Student: What is the target?

Tutor: SdhE, an FAD assembly factor from Gammaproteobacteria. The site is mostly helical, with some adjoining loop residues.

Student: The target sequence is: MSSSESKEDRKRRLTWQCRRGIKEIEVLIVPFFEKHFDSLSLDEQNNFEEFLKEQDADIFEWFTMRVKPTDPLMAAMVDVILSRMAPGL

The starting binder, a nanobody, is: QVQLVETGGGLVQPGGSLKLSCAASGSISSFATVGWYRQAPGKQRELVATMFSRIGIISEDSVKGRFTISRDNAKNTVYLQMNSLKPEDTAVYYCNARSAGSDFPQYWGQGTQVTVSS

Co-folded model of the target and the binder:
Amino acid sequence: MSSSESKEDRKRRLTWQCRRGIKEIEVLIVPFFEKHFDSLSLDEQNNFEEFLKEQDADIFEWFTMRVKPTDPLMAAMVDVILSRMAPGL
Amino acid sequence: QVQLVETGGGLVQPGGSLKLSCAASGSISSFATVGWYRQAPGKQRELVATMFSRIGIISEDSVKGRFTISRDNAKNTVYLQMNSLKPEDTAVYYCNARSAGSDFPQYWGQGTQVTVSS
């Protein structure tokens, strides 16, 4: 069965979804997507897409490491993003 | 409740350096992020560099390698060291702090002008 969305269309849509109102999270998310998305497994790519559906305020709290995501898939994705973009942890 | 005051702006030739300071009236270690934005004439305010309290420093690509953010918690001061300045760095530079918690309130300084011109 052919997908209804091409890989190119998916990348264009996700590029748009990486834009955020809180600029402090955007400067982590956009470069992560540009540099690392293609090297993620399909499951990780799908998890990143679900992560982008979360609210800016929740993502910000997770990136500050003051609040841990209750969803284990979101916790794993946050860990992946921070390990690539904030290596001094 | 928190006041942020920027100093260190001025006129400098291309290739020169400036160090901006942002003095806070309260403890900067209590904020989720502290950082610097800038606004050039006719442009929107943009994030230059930010420091998350627990994950470290994030900078915009256009300033990576040239600008360094740092802080001195004992002095409640955040710094922006700007090297290899270019005319396109001309802007008002604003200190910004963002708290954790409800709605993530932001605090802004009044800005300091940086002009890079020969």

Tutor: Each chain is numbered sequentially, without an antibody numbering scheme. None of these binders has been made or assayed, so structures and outcomes alike are predictions.

Student: The binder's R54, in CDR2, rests on target M65, hydrogen-bonds to its backbone and lies near the positive R66. Is R54N predicted to bind weaker or stronger than the starting design?

Tutor: Probably neither. N54 has no lasting contact, while binder F104 reaches target I22. Relief from charge repulsion may offset the lost contacts. The start remains the running best.

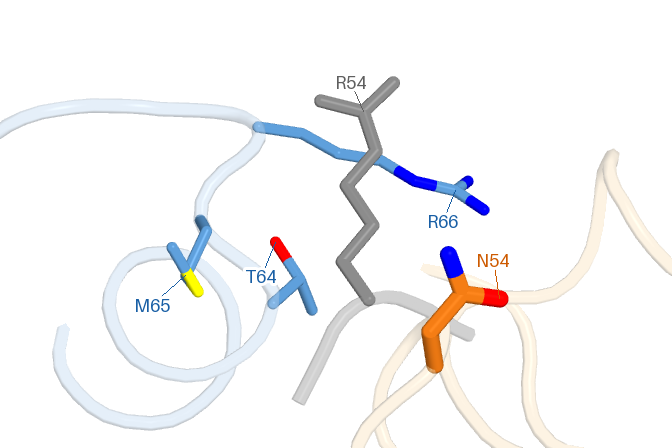
R54N near target T64, M65 and R66, with the old side chain gray, the new one orange and target residues blue. Throughout, dashed lines are the polar contacts of just the one model drawn; the text goes by what most predictions agree on, which may be fewer bonds.

Student: N96, in CDR3, only grazes target E24. Does N96D sacrifice predicted binding strength?

Tutor: No, predicted strength is preserved, though D96 puts a negative charge near E24. Binder F52 gains target I25, and F104 trades E61 for I22. The contacts don't explain the tolerance, and N96 stays.

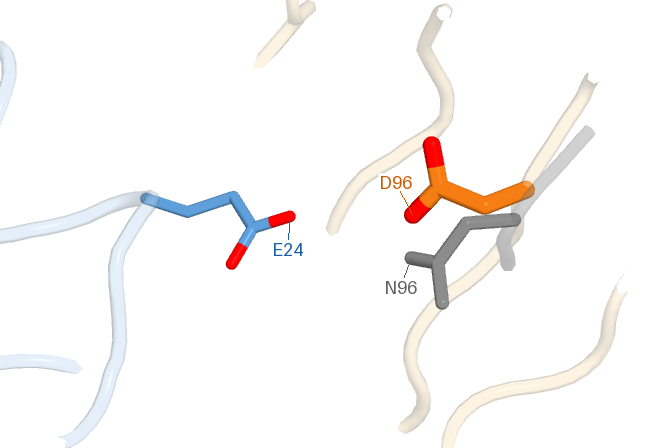
N96D beside target E24.

Student: F31, in CDR1, hydrogen-bonds through its backbone to target R66. Is F31M expected to bind better or worse?

Tutor: About the same, by prediction. M31 keeps the bond, which presumably needs no ring. F31 stays.

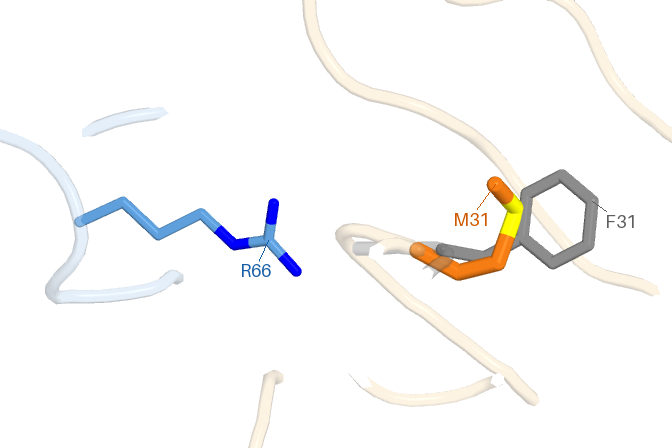
F31M beside target R66.

Student: R98, in CDR3, forms a salt bridge with target E24 and lies against F60. Is complex formation favoured or disfavoured by R98N?

Tutor: Strongly disfavoured in the prediction, with no reliable binding arrangement. Asparagine is short and neutral, so it probably can neither pair with the acid nor cover the ring.

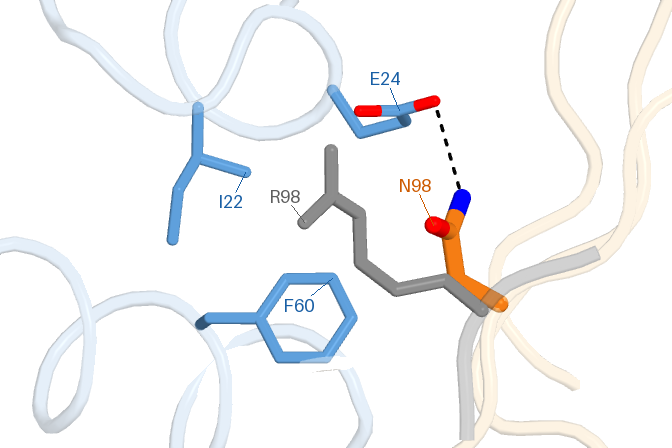
R98N with target I22, E24 and F60.

Student: F104, also in CDR3, sits against target A57, F60 and E61. Would F104Y be preferred over the running best?

Tutor: No, neither is expected to bind better. Tyrosine keeps all three contacts, though binder F31 loses its bond to R66. The hydroxyl seems to add nothing, and F104 stays.

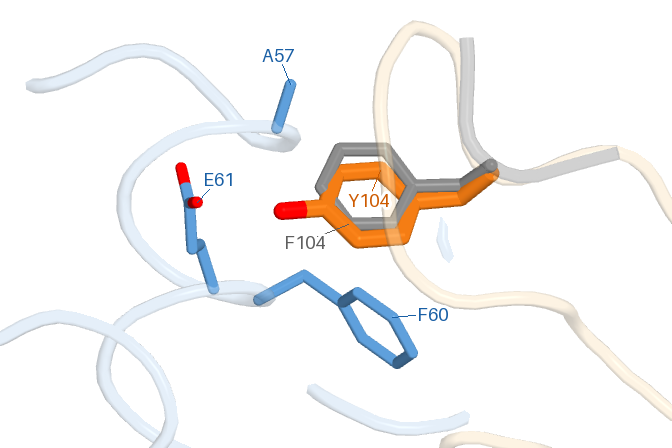
F104Y with target A57, F60 and E61.

Student: F52, in CDR2, nestles among target E24, L28, F60, F63 and T64, and R54 touches M65. Is F52P+R54M favourable for predicted binding?

Tutor: No, it is predicted to be highly unfavourable, and the binder's placement becomes uncertain. Proline removes a large ring and constrains the backbone. Since R54N is tolerated I suspect F52P, but this mutant cannot separate the two.

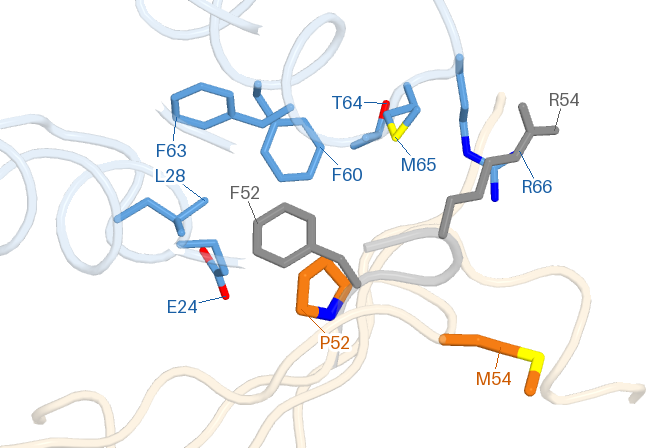
F52P+R54M laid onto the earlier design's pose, with target E24, L28, F60, F63, T64, M65 and R66.

Student: Is F52H alone, in that same cluster, predicted to bind weaker or stronger?

Tutor: Much weaker, by prediction, with no dependable model of the complex. Histidine keeps a ring, but a smaller, more polar one, which probably suits this largely hydrophobic patch poorly.

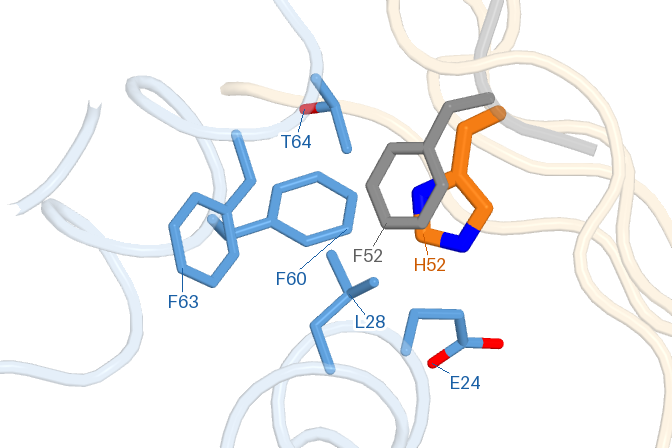
F52H with target E24, L28, F60, F63 and T64.

Student: Does F104L, at the contact with target A57, F60 and E61, sacrifice computed binding strength?

Tutor: No, modelled strength holds. Leucine keeps A57 and F60 but leaves E61, and binder F52 picks up I25. A ring appears optional here, though the running best is unchanged.

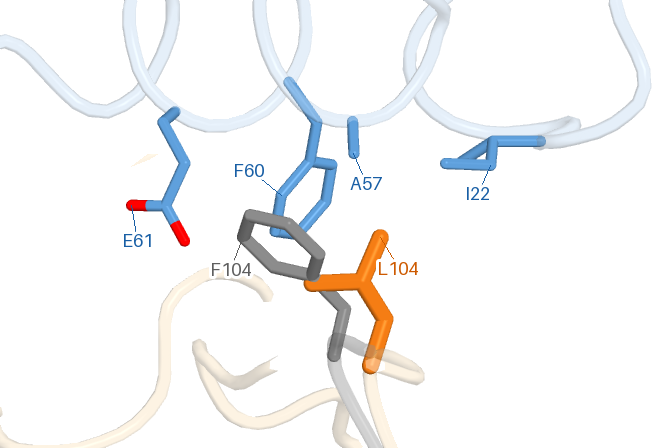
F104L with target I22, A57, F60 and E61.

Student: F31 has its backbone bond to target R66, and F52 its cluster around F60 and F63. Is F31W+F52R expected to bind better or worse?

Tutor: Far worse, by prediction, with no convincing fit. Arginine would bring a charge into hydrophobic surroundings, a plausible cause, although the bulkier W31 may contribute.

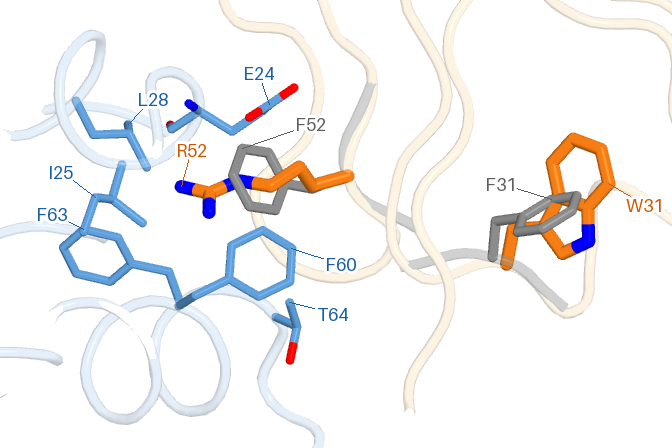
F31W+F52R laid onto the earlier design's pose, with target E24, I25, L28, F60, F63 and T64.

Student: Is complex formation favoured or disfavoured by F104I, again beside target A57, F60 and E61?

Tutor: Favoured, the prediction says, and this becomes the running best. I104 touches I22, A57 and F60, and binder R98 now also packs against E24. Branching near the backbone may fit this spot better than leucine or a ring does. Reaching I22 cannot be the whole reason, since F104 does so in other mutants without benefit.

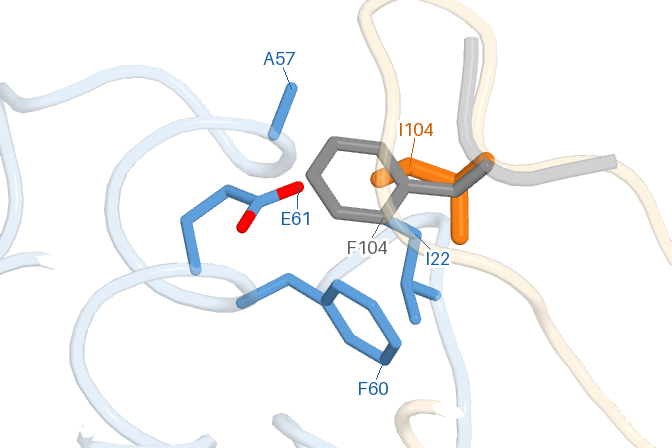
F104I with target I22, A57, F60 and E61.

Student: N96 still just brushes target E24. Would N96Y be preferred over the running best?

Tutor: No, the running best is expected to bind far better. Y96 presses against E24 and hydrogen-bonds to it, and binder T33 gains a bond there too. But the framework's Y37 and L47 lose their hold on E24, and I104 loses I22. The large ring probably disrupts an arrangement that the small aspartate leaves intact.

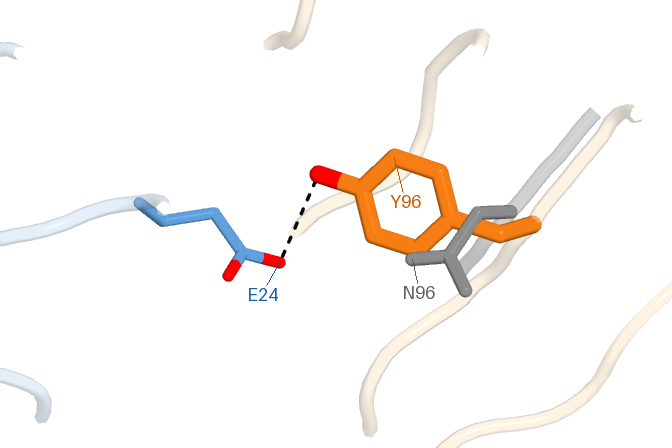
N96Y beside target E24.

Student: S53, in CDR2, lightly touches target T64, and I104 meets I22, A57 and F60. Is S53N+I104F favourable?

Tutor: No, it is predicted to be unfavourable. N53 only skims T64 and M65, while F104 keeps those three contacts and adds E61. Undoing the earlier gain at 104 could account for the decline, so the effect of S53N is unclear.

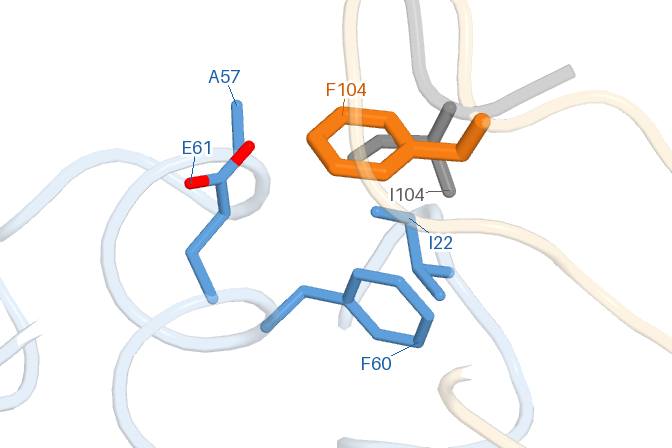
I104F with target I22, A57, F60 and E61.

Student: A32, in CDR1, touches target F60. R98 contacts I22 and F60 and pairs with E24. Is A32D+R98Y predicted to bind weaker or stronger?

Tutor: Far weaker in the prediction, and no trustworthy complex emerges. Tyrosine cannot make the salt bridge, and aspartate puts a charge beside a hydrophobic ring. Either could be responsible.

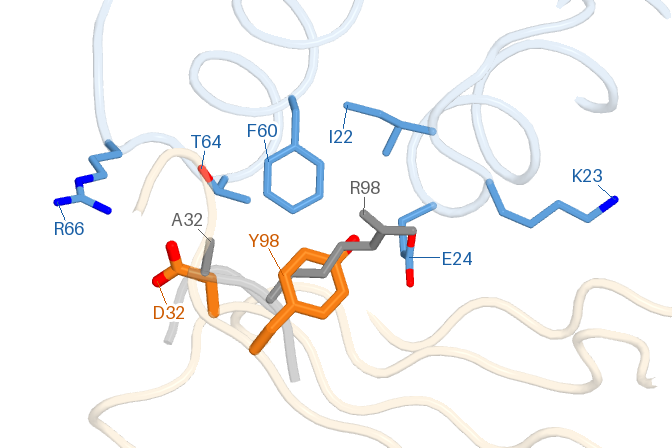
A32D+R98Y with target I22, K23, E24, F60, T64 and R66.

Student: In CDR2, I55 lies on target A86 and L89, and S59 on V27. Does I55A+S59Y sacrifice modelled binding strength?

Tutor: Yes, predicted strength drops. A55 makes only glancing contact with F63, M65 and L89, and Y59 finds no stable partner. Binder A32 and A100 gain contacts, but S29 loses a backbone bond to R66 and F52 loses F60. Alanine may be too small here, though S59Y could share the blame.

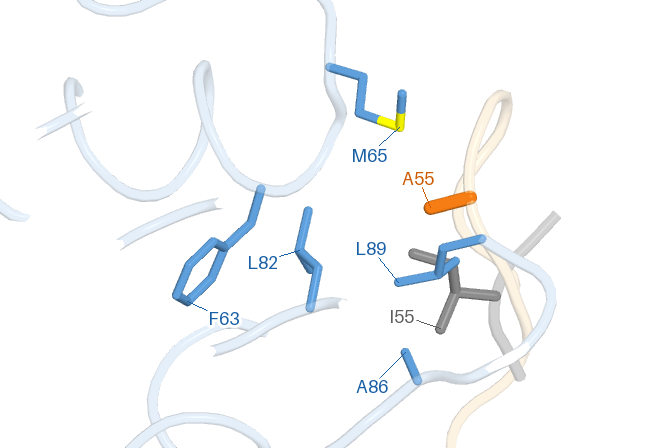
I55A with target F63, M65, L82, A86 and L89.

Student: Is I55F, at that contact with target A86 and L89, expected to bind better or worse?

Tutor: Better, by prediction, so it joins F104I in the running best. F55 keeps both contacts and extends to L28 and L82. The larger ring probably fills this hydrophobic patch more fully, outweighing the loss of binder F52's contact with F60.

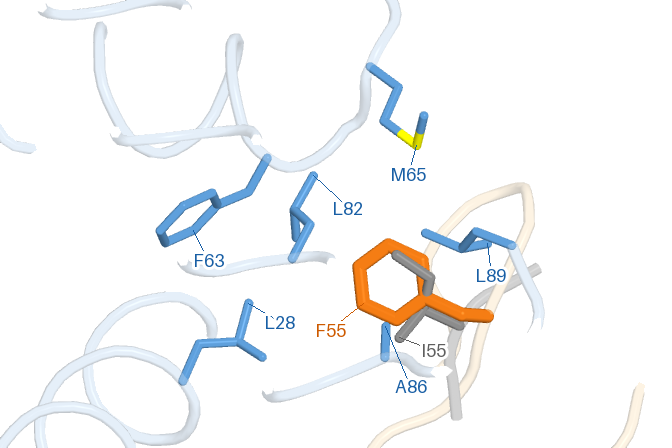
I55F with target L28, F63, M65, L82, A86 and L89.

Student: I57, in CDR2, rests on target V27 and L28, while R98 pairs with E24 and touches F60. Is complex formation favoured or disfavoured by I57L+R98K?

Tutor: Favoured in the prediction, and both mutations carry forward. L57 keeps only L28, while K98 retains the salt bridge and packing. Binder F52 trades L28 for F60, R54 settles on M65, and A100 meets E61 as G101 loses a backbone bond to it. Keeping the positive charge likely explains why lysine is tolerated, but neither mutation alone can be credited with the gain.

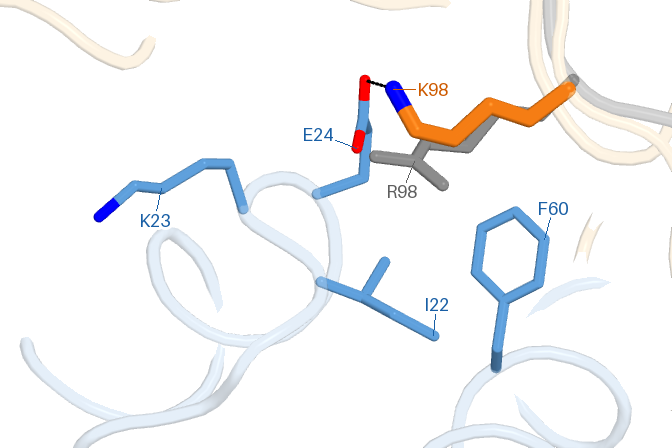
R98K with target I22, K23, E24 and F60.

Student: F31 bonds through its backbone to target R66, and S59 touches V27. Would F31I+S59D be preferred over the running best?

Tutor: No, the running best is expected to bind better. I31 hardly reaches R66, and D59 stays on V27. Despite some new packing elsewhere, binder F52 loses E24, F60 and F63. That shift may explain the decline, but either mutation could cause it.

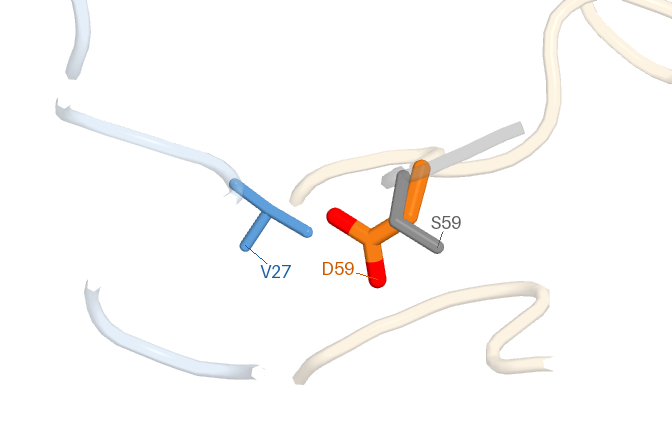
S59D beside target V27.

Student: Which design is best overall?

Tutor: The one carrying I55F+I57L+R98K+F104I, predicted to bind far better than the start, with a confidently modelled interface. Its sequence is: QVQLVETGGGLVQPGGSLKLSCAASGSISSFATVGWYRQAPGKQRELVATMFSRFGLISEDSVKGRFTISRDNAKNTVYLQMNSLKPEDTAVYYCNAKSAGSDIPQYWGQGTQVTVSS

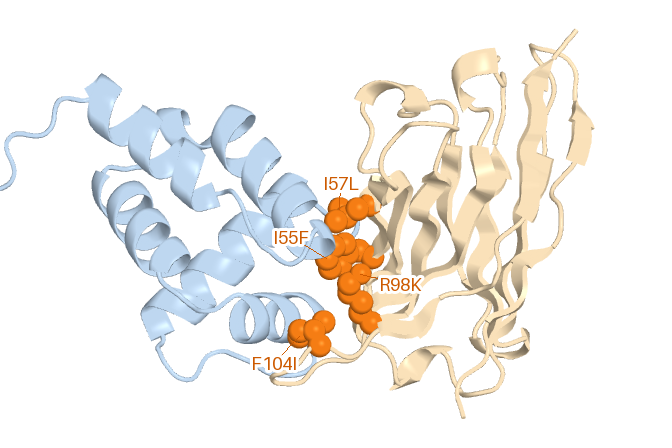
The final complex, with the target pale blue, the binder pale orange and side chains that differ from the start as orange spheres.

Student: What does this target want from a binder?

Tutor: The predictions favour a long, positive side chain at binder position 98, paired with target E24, and phenylalanine at 52 against F60, F63 and T64. They favour a large hydrophobic residue at 55, covering L28, L82 and A86, and isoleucine at 104 against I22, A57 and F60. Position 96 is best kept small, leaving framework Y37 and L47 their contacts with E24. Positions 31 and 54 each tolerate the one substitution tried alone.

They argue against removing the charge at 98, making 52 polar or putting a bulky ring at 96. Even a new hydrogen bond can accompany weaker predicted binding when the contacts around it are lost.